# Editing a nanobody against a Pseudoalteromonas protein

Our target was the Up-regulated in Daf-2 domain-containing protein from Pseudoalteromonas.

Target sequence: MSKGNLNVSITNLTGETIYDVSFLHNYKNDAYNEGRTATIEKGETIGVGEVTFWTESENDAANFWWVQFEHFETYYASQLGKFNCELTIDDKTSDGAVRIIVTLDEMTVTPPVSDPKSTKIKATKR

Starting nanobody, numbered sequentially rather than by an antibody scheme: QVQLQESGGGLVQAGGSLRLSCAASGSILSDDEMGWYRQAPGKQREFVAISSDTIKFVAGSVKGRFTISRDNAKNTVYLQMNSLEPEDTAVYYCNVYDDYGLYWGQGTQVTVSA

Co-folded model of the target and the binder:
């Protein structure tokens, strides 16, 4: 079991400025990481923090990811507990970063080496 | 459609406890996510706790002090808040994330005095 740490950025592909942006990352053993930024302008990428994780064996560690933001006074978010994008030992030993890309209906998590994965983002219902 | 009603907020002295409840008006599946968030004046809405059949945890800032629990038969999520501090003062919102959408309650005020 080996500890890793990677920087995280968010790229705003929603087509508009987004506000009150935050992410969470949870490793299954109660470790979690969070980051926040007040604003990401259309098309901008902002570093939002870093994540600590463990590689117990290749591809069997759960890494849950979540994002929230405000767009035109409406909150958007993904689901935390159902979305797993694994971080591996190759990601840990890279000199890269995790990129989170958001649209109004999708979050994509792109580790530096491992395959990206996507999940839905939903707006607050009335 | 899901409607959410928070209750249990109020004024409490530092070191005290409160239990928040959030009742949902529709069917909530065990794998739907119910959670608690908070927002203090002039600050971003902040994650507090989440519960579903696959995950249950609380934010690091409240770990050891806050506990989330859920009664699926009553479509209700609870937030037990112990050892409250003035910086816990905020409007607390519950939410539900299901297959149809993301739903928020109207919030309940928690005020912690020194």
């Amino acid at each position: 079991m080996s500890k890793g740490n990677l920087n995280v950025s968010i790229t705003n592909l929603t087509g508009e400025t987004i506000y009150d942006v935050s992410f969470l990352h949870n490793y299954k053993n109660d470790a979690y990481n969070e980051g926040r930024t007040a604003t990401i302008e259309k098309g901008e990428t902002i570093g939002v923090g870093e994540v600590t994780f463990w590689t117990e064996s290749e591809n069997d560690a759960a890494n849950f990811w979540w994002v929230q933001f405000e767009h035109f006074e409406t909150y958007y978010a993904s689901q935390l507990g159902k979305f797993n994008c694994e971080l591996t030992i190759d990601d840990k030993t890279s000199d890269g970063a995790v990129r989170i890309i958001v649209t109004l209906d999708e979050m994509t998590v792109t580790p530096p080496v491992s395959d990206p994965k996507s999940t839905k983002i939903k707006a607050t219902k009335r | 459609q899901v409607q959410l009603q928070e209750s249990g907020g109020g004024l409490v002295q530092a070191g005290g406890s409160l239990r928040l409840s959030c009742a949902a008006s529709g069917s909530i599946l065990s794998d739907d996510e119910m959670g608690w968030y908070r927002q203090a004046p002039g600050k971003q809405r902040e994650f507090v706790a989440i519960s579903s059949d696959t995950i249950k945890f609380v934010a690091g800032s409240v770990k050891g002090r806050f506990t989330i629990s859920r009664d699926n038969a009553k479509n209700t999520v609870y937030l037990q808040m112990n050892s409250l501090e003035p910086e816990d003062t905020a409007v607390y919102y519950c939410n539900v994330y299901d297959d149809y959408g993301l739903y928020w309650g109207q919030g309940t005020q928690v005020t912690v005095s020194a």

Every structure, and every verdict on binding, was computed rather than measured.

## The CDR3 and CDR1 loops

We began in the binder's CDR3 with L102F, a change predicted to be neutral for binding. Leucine had rested against target A77, A123 and T124, with a backbone hydrogen bond to K125. Phenylalanine touched target Y75, A77 and T124, and its backbone bonded to T124. It looked like an even trade, and the starting design remained the parent sequence.

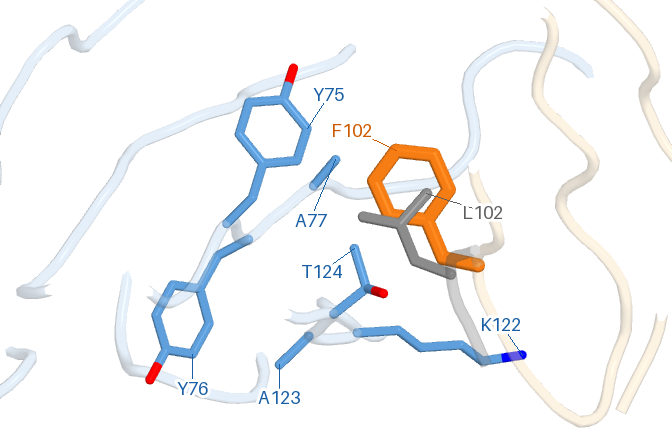
L102F beside target Y75, A77, A123 and T124, with the old side chain gray, the new one orange and target residues blue. The close-ups each come from a single predicted structure, whose polar contacts are dashed; only those that persist from model to model count as bonds in the text.

The modeled complex suggested that Y100Q, also in CDR3, did not appreciably change binding. Tyrosine had only grazed target K122 and K125, so there was probably little to lose. Glutamine's backbone bonded to K125, but the edit was not kept.

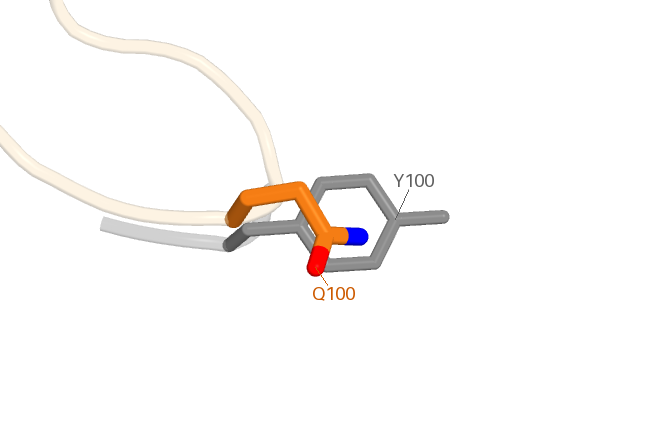
Y100Q, with no target residue near enough to be drawn.

E33K in CDR1, compared with the parent sequence, was predicted to reduce affinity sharply. Glutamate had lain against target Q79 and L80 and hydrogen-bonded to the backbone of L80 and G81. With lysine, the binder could not be placed reliably. A carboxylate can accept hydrogen bonds from backbone amides and lysine's amine cannot, which may explain the loss.

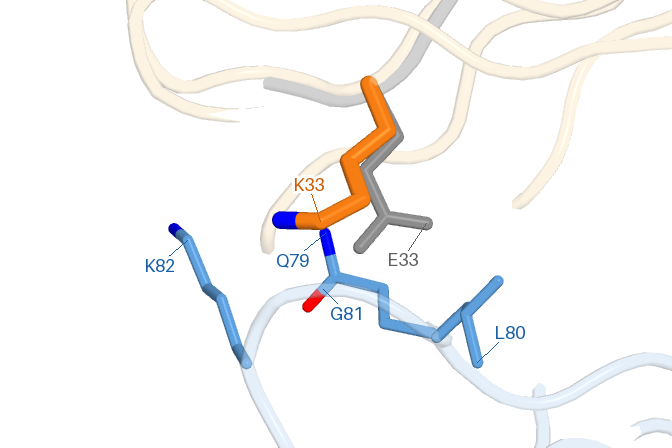
E33K laid onto the earlier design's pose, beside target Q79, L80, G81 and K82.

For Y97R in CDR3, the computed call was much worse. Tyrosine had fitted against target A77, S78, Q79 and K122 and bonded to A77's backbone. The arginine variant had no dependable pose. Presumably the ring was missed, and a positive charge near target K122 may have been unwelcome too.

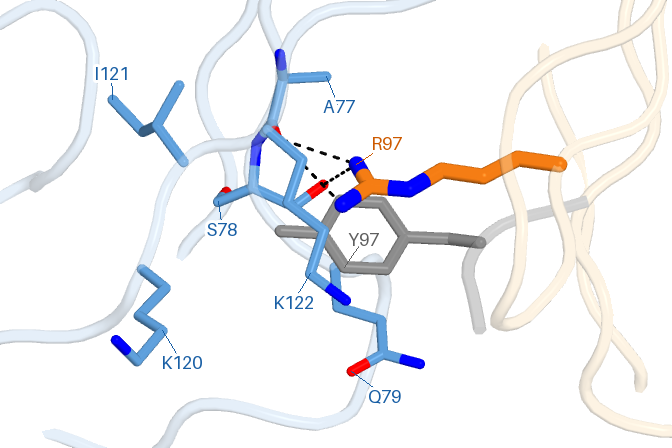
Y97R among target A77, S78, Q79 and K122.

Applied to this binder, E33I was predicted to be highly detrimental to binding. No convincing arrangement emerged. Isoleucine might seem a good neighbor for target L80, but its hydrocarbon side chain cannot replace glutamate's hydrogen bonds.

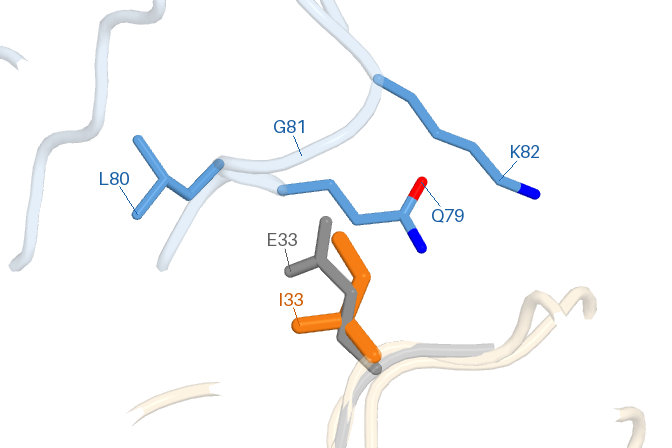
E33I superimposed on the earlier design's pose, near target Q79, L80 and G81.

The E33T change was expected to hurt binding badly, and it too left the pose uncertain. Threonine has a hydroxyl, so polarity alone apparently could not stand in for a carboxylate at the target's L80–G81 backbone.

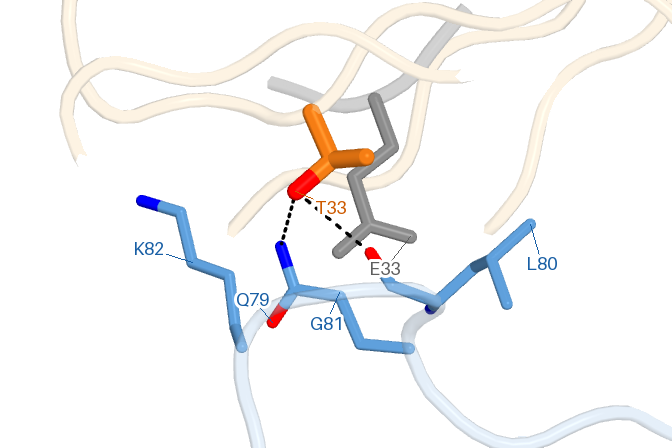
E33T beside the target loop from Q79 to K82.

Back in CDR3, the model suggested that D99N left binding about where it was. The residue's backbone bond to target K122 survived, as we might expect of a bond that uses no side chain. Asparagine added a hydrogen bond to target K82 without evident benefit, so the parent sequence was still the original.

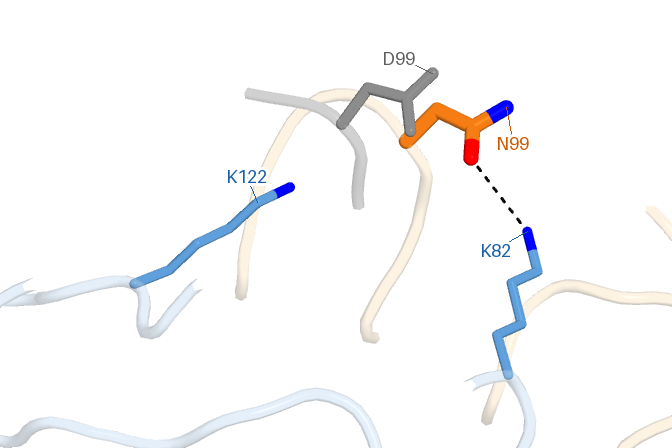
D99N with target K82 and K122.

Compared with that parent sequence, E33D was predicted to enhance affinity, and it was carried forward. Aspartate kept the contacts with target Q79 and L80 and the bonds to the L80 and G81 backbone, using a side chain one carbon shorter.

The pose also shifted. Binder D32 gained a salt bridge to target K82, and binder F47 and I50 met target W66. Meanwhile, binder Y37, Q44 and T54 lost their respective contacts with target W66, D20 and G81. The shorter acid may have held the same anchor while letting the rest settle better.

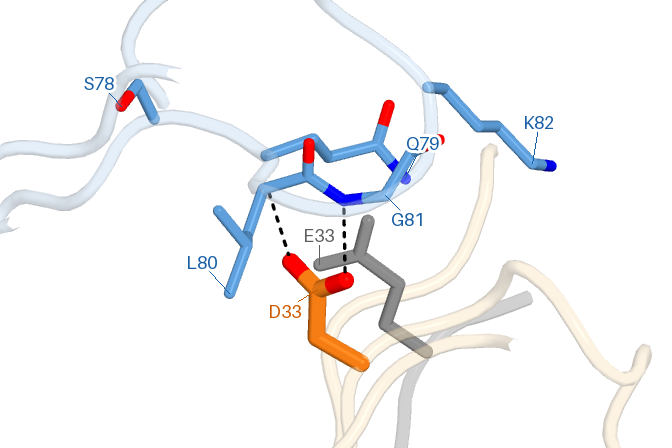
E33D against target S78, Q79, L80, G81 and K82.

The next step revisited L102F, now with D33 in place, and the computed call was better. In the shifted pose, leucine had only brushed target Y75, K122 and T124. The larger ring lay against all of them, plus Y76, A77 and A123, while its backbone bonded to T124. The edit joined the parent sequence. A once-neutral edit now counted, plausibly because the new pose left it a space to fill.

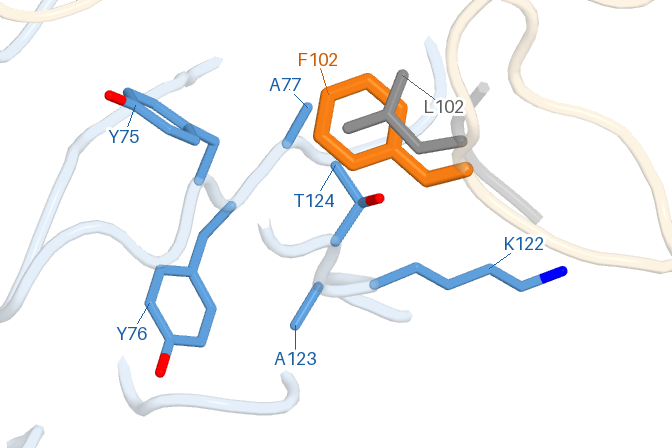
L102F with target Y75, Y76, A77, K122, A123 and T124.

Applied to this E33D+L102F binder, D31F in CDR1 was predicted to be detrimental to binding. Aspartate had rested on target K82, which phenylalanine hardly reached, and the salt bridge from binder E46 to target R36 disappeared. An acid probably suited that lysine better than a ring did.

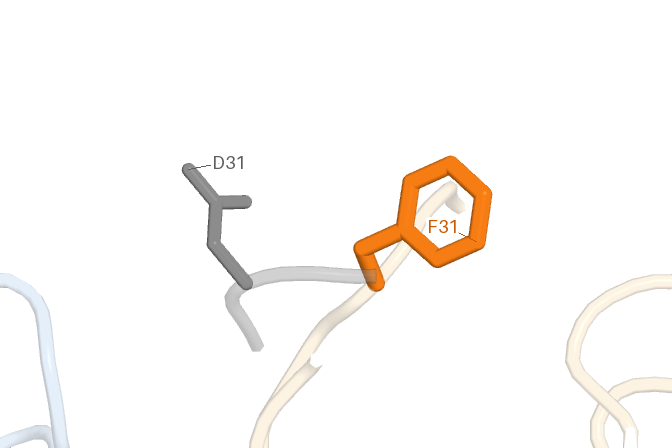
D31F, with the old binder laid onto the new pose and no target residue close enough to draw.

The D33G change was predicted to hurt binding severely. Glycine made no lasting contact where aspartate had held target Q79, L80 and G81. Binder S52 also lost its bond to target G81, and binder E46 its salt bridge. Once more, the carboxylate seemed to be the anchor.

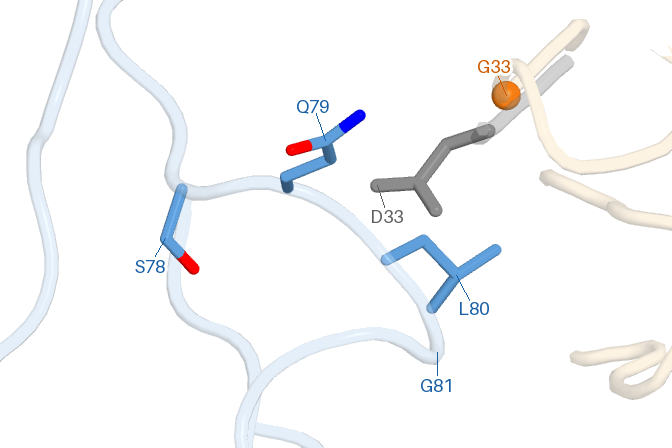
D33G near target S78, Q79, L80 and G81.

## CDR2 and the target's strands

The modeled complex suggested that I55V loosened binding relative to the parent sequence. Isoleucine had spanned target N26, F64 and L80. Valine, one carbon smaller, lost F64, and a new bond from its backbone to target N29 apparently did not compensate.

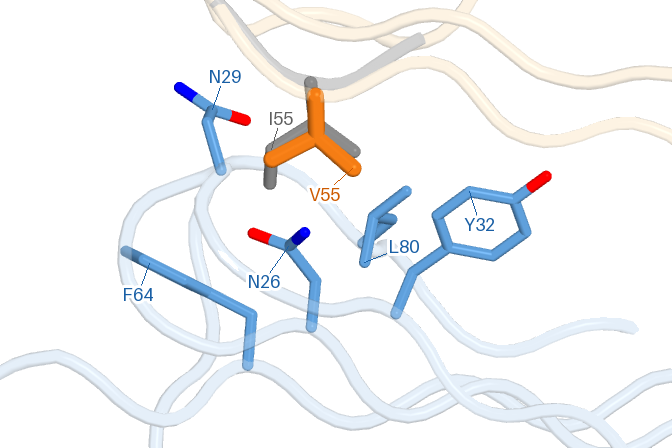
I55V among target N26, N29, F64 and L80.

V58Y, compared with the parent sequence, was predicted to reduce affinity greatly. Both residues merely skimmed target E34, so local contacts did not explain it. Farther away, binder E46 lost target R36 and binder F102 lost target Y76 and A123, although binder Y97 gained hydrogen bonds.

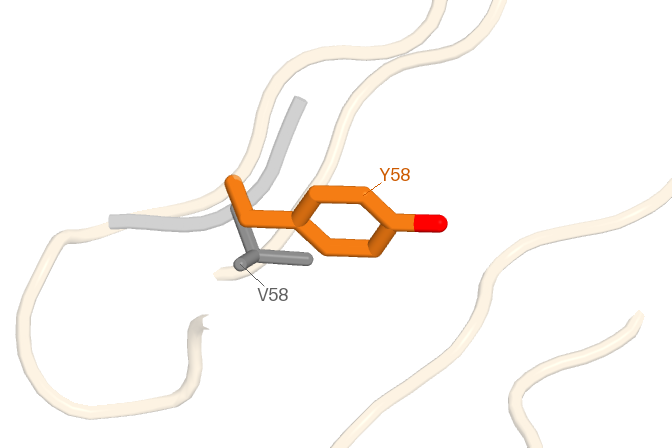
V58Y, with no target residue within drawing distance.

For I55L, the computed call was worse. Leucine kept target F64 and L80 but lost N26, and new contacts elsewhere did not rescue it. Valine and leucine each gave up a different neighbor, which suggested that both isoleucine's length and its branching mattered.

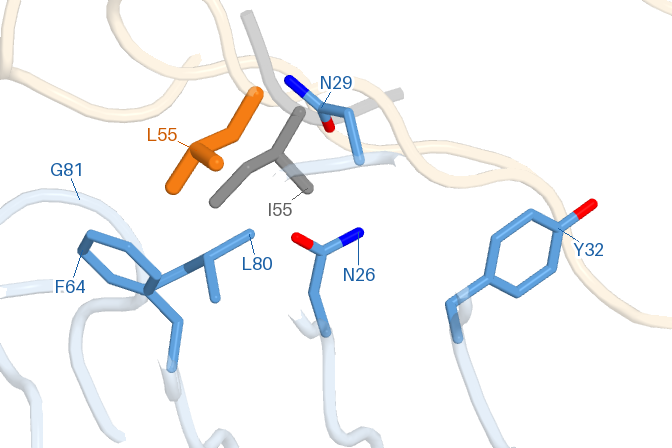
I55L among target N26, Y32, F64 and L80.

Applied to this binder, F57N was predicted to be beneficial for binding, and it entered the parent sequence. Phenylalanine had touched target L24, Y32 and E34. Asparagine let go of E34, kept the others and hydrogen-bonded to target N26. Binder T54 and K63 also met target N29 and Y32, respectively. A small amide may have matched this partly polar surface better than a bulky ring.

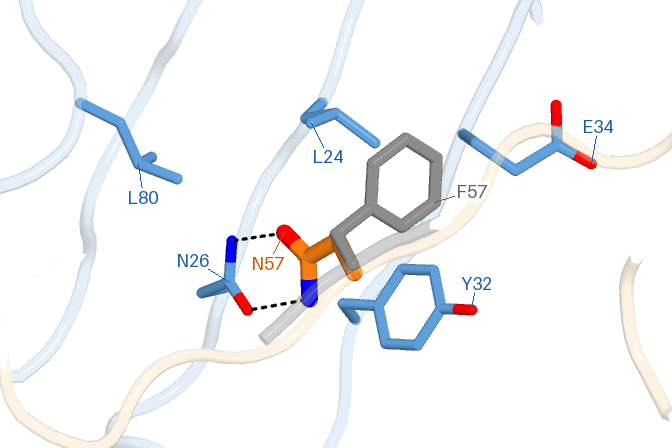
F57N beside target L24, N26, Y32 and E34.

## CDR3 near target Q79 and K122

The D98R change was predicted to hurt binding heavily and was not kept. Aspartate had made only glancing contact with target Q79 and K122, yet with arginine no reliable pose was found. Those light contacts hardly explained so large a loss, though reversing a charge near a lysine may have contributed.

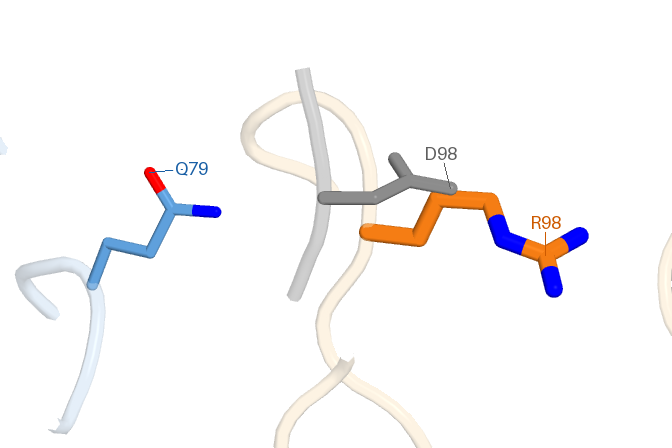
D98R with target Q79.

## The whole interface

The best design was E33D+F57N+L102F, predicted to bind far better than the start, with a confidently modeled interface.

Its sequence: QVQLQESGGGLVQAGGSLRLSCAASGSILSDDDMGWYRQAPGKQREFVAISSDTIKNVAGSVKGRFTISRDNAKNTVYLQMNSLEPEDTAVYYCNVYDDYGFYWGQGTQVTVSA

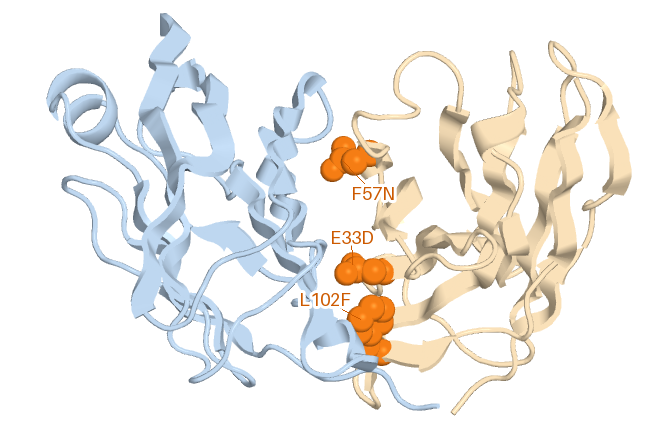
The final complex, with the target pale blue, the binder pale orange and side chains that differ from the start as orange spheres.

So what did this target want? The predictions favored an acid at binder position 33, preferably aspartate, against the backbone of target L80 and G81. In CDR3, they favored tyrosine at 97 along target A77 to Q79 and, once D33 was present, phenylalanine at 102 against target Y75 to A77 and T124. In CDR2, they favored isoleucine at 55, spanning target N26, F64 and L80, and asparagine at 57, bonding to N26.

Binder positions 99 and 100 each tolerated the amide tried there. The predictions argued against removing the acid at 33, trimming or reshaping I55, placing bulky rings at 31 or 58, and putting a positive charge at 33, 97 or 98, close to the target's lysine-bearing loops.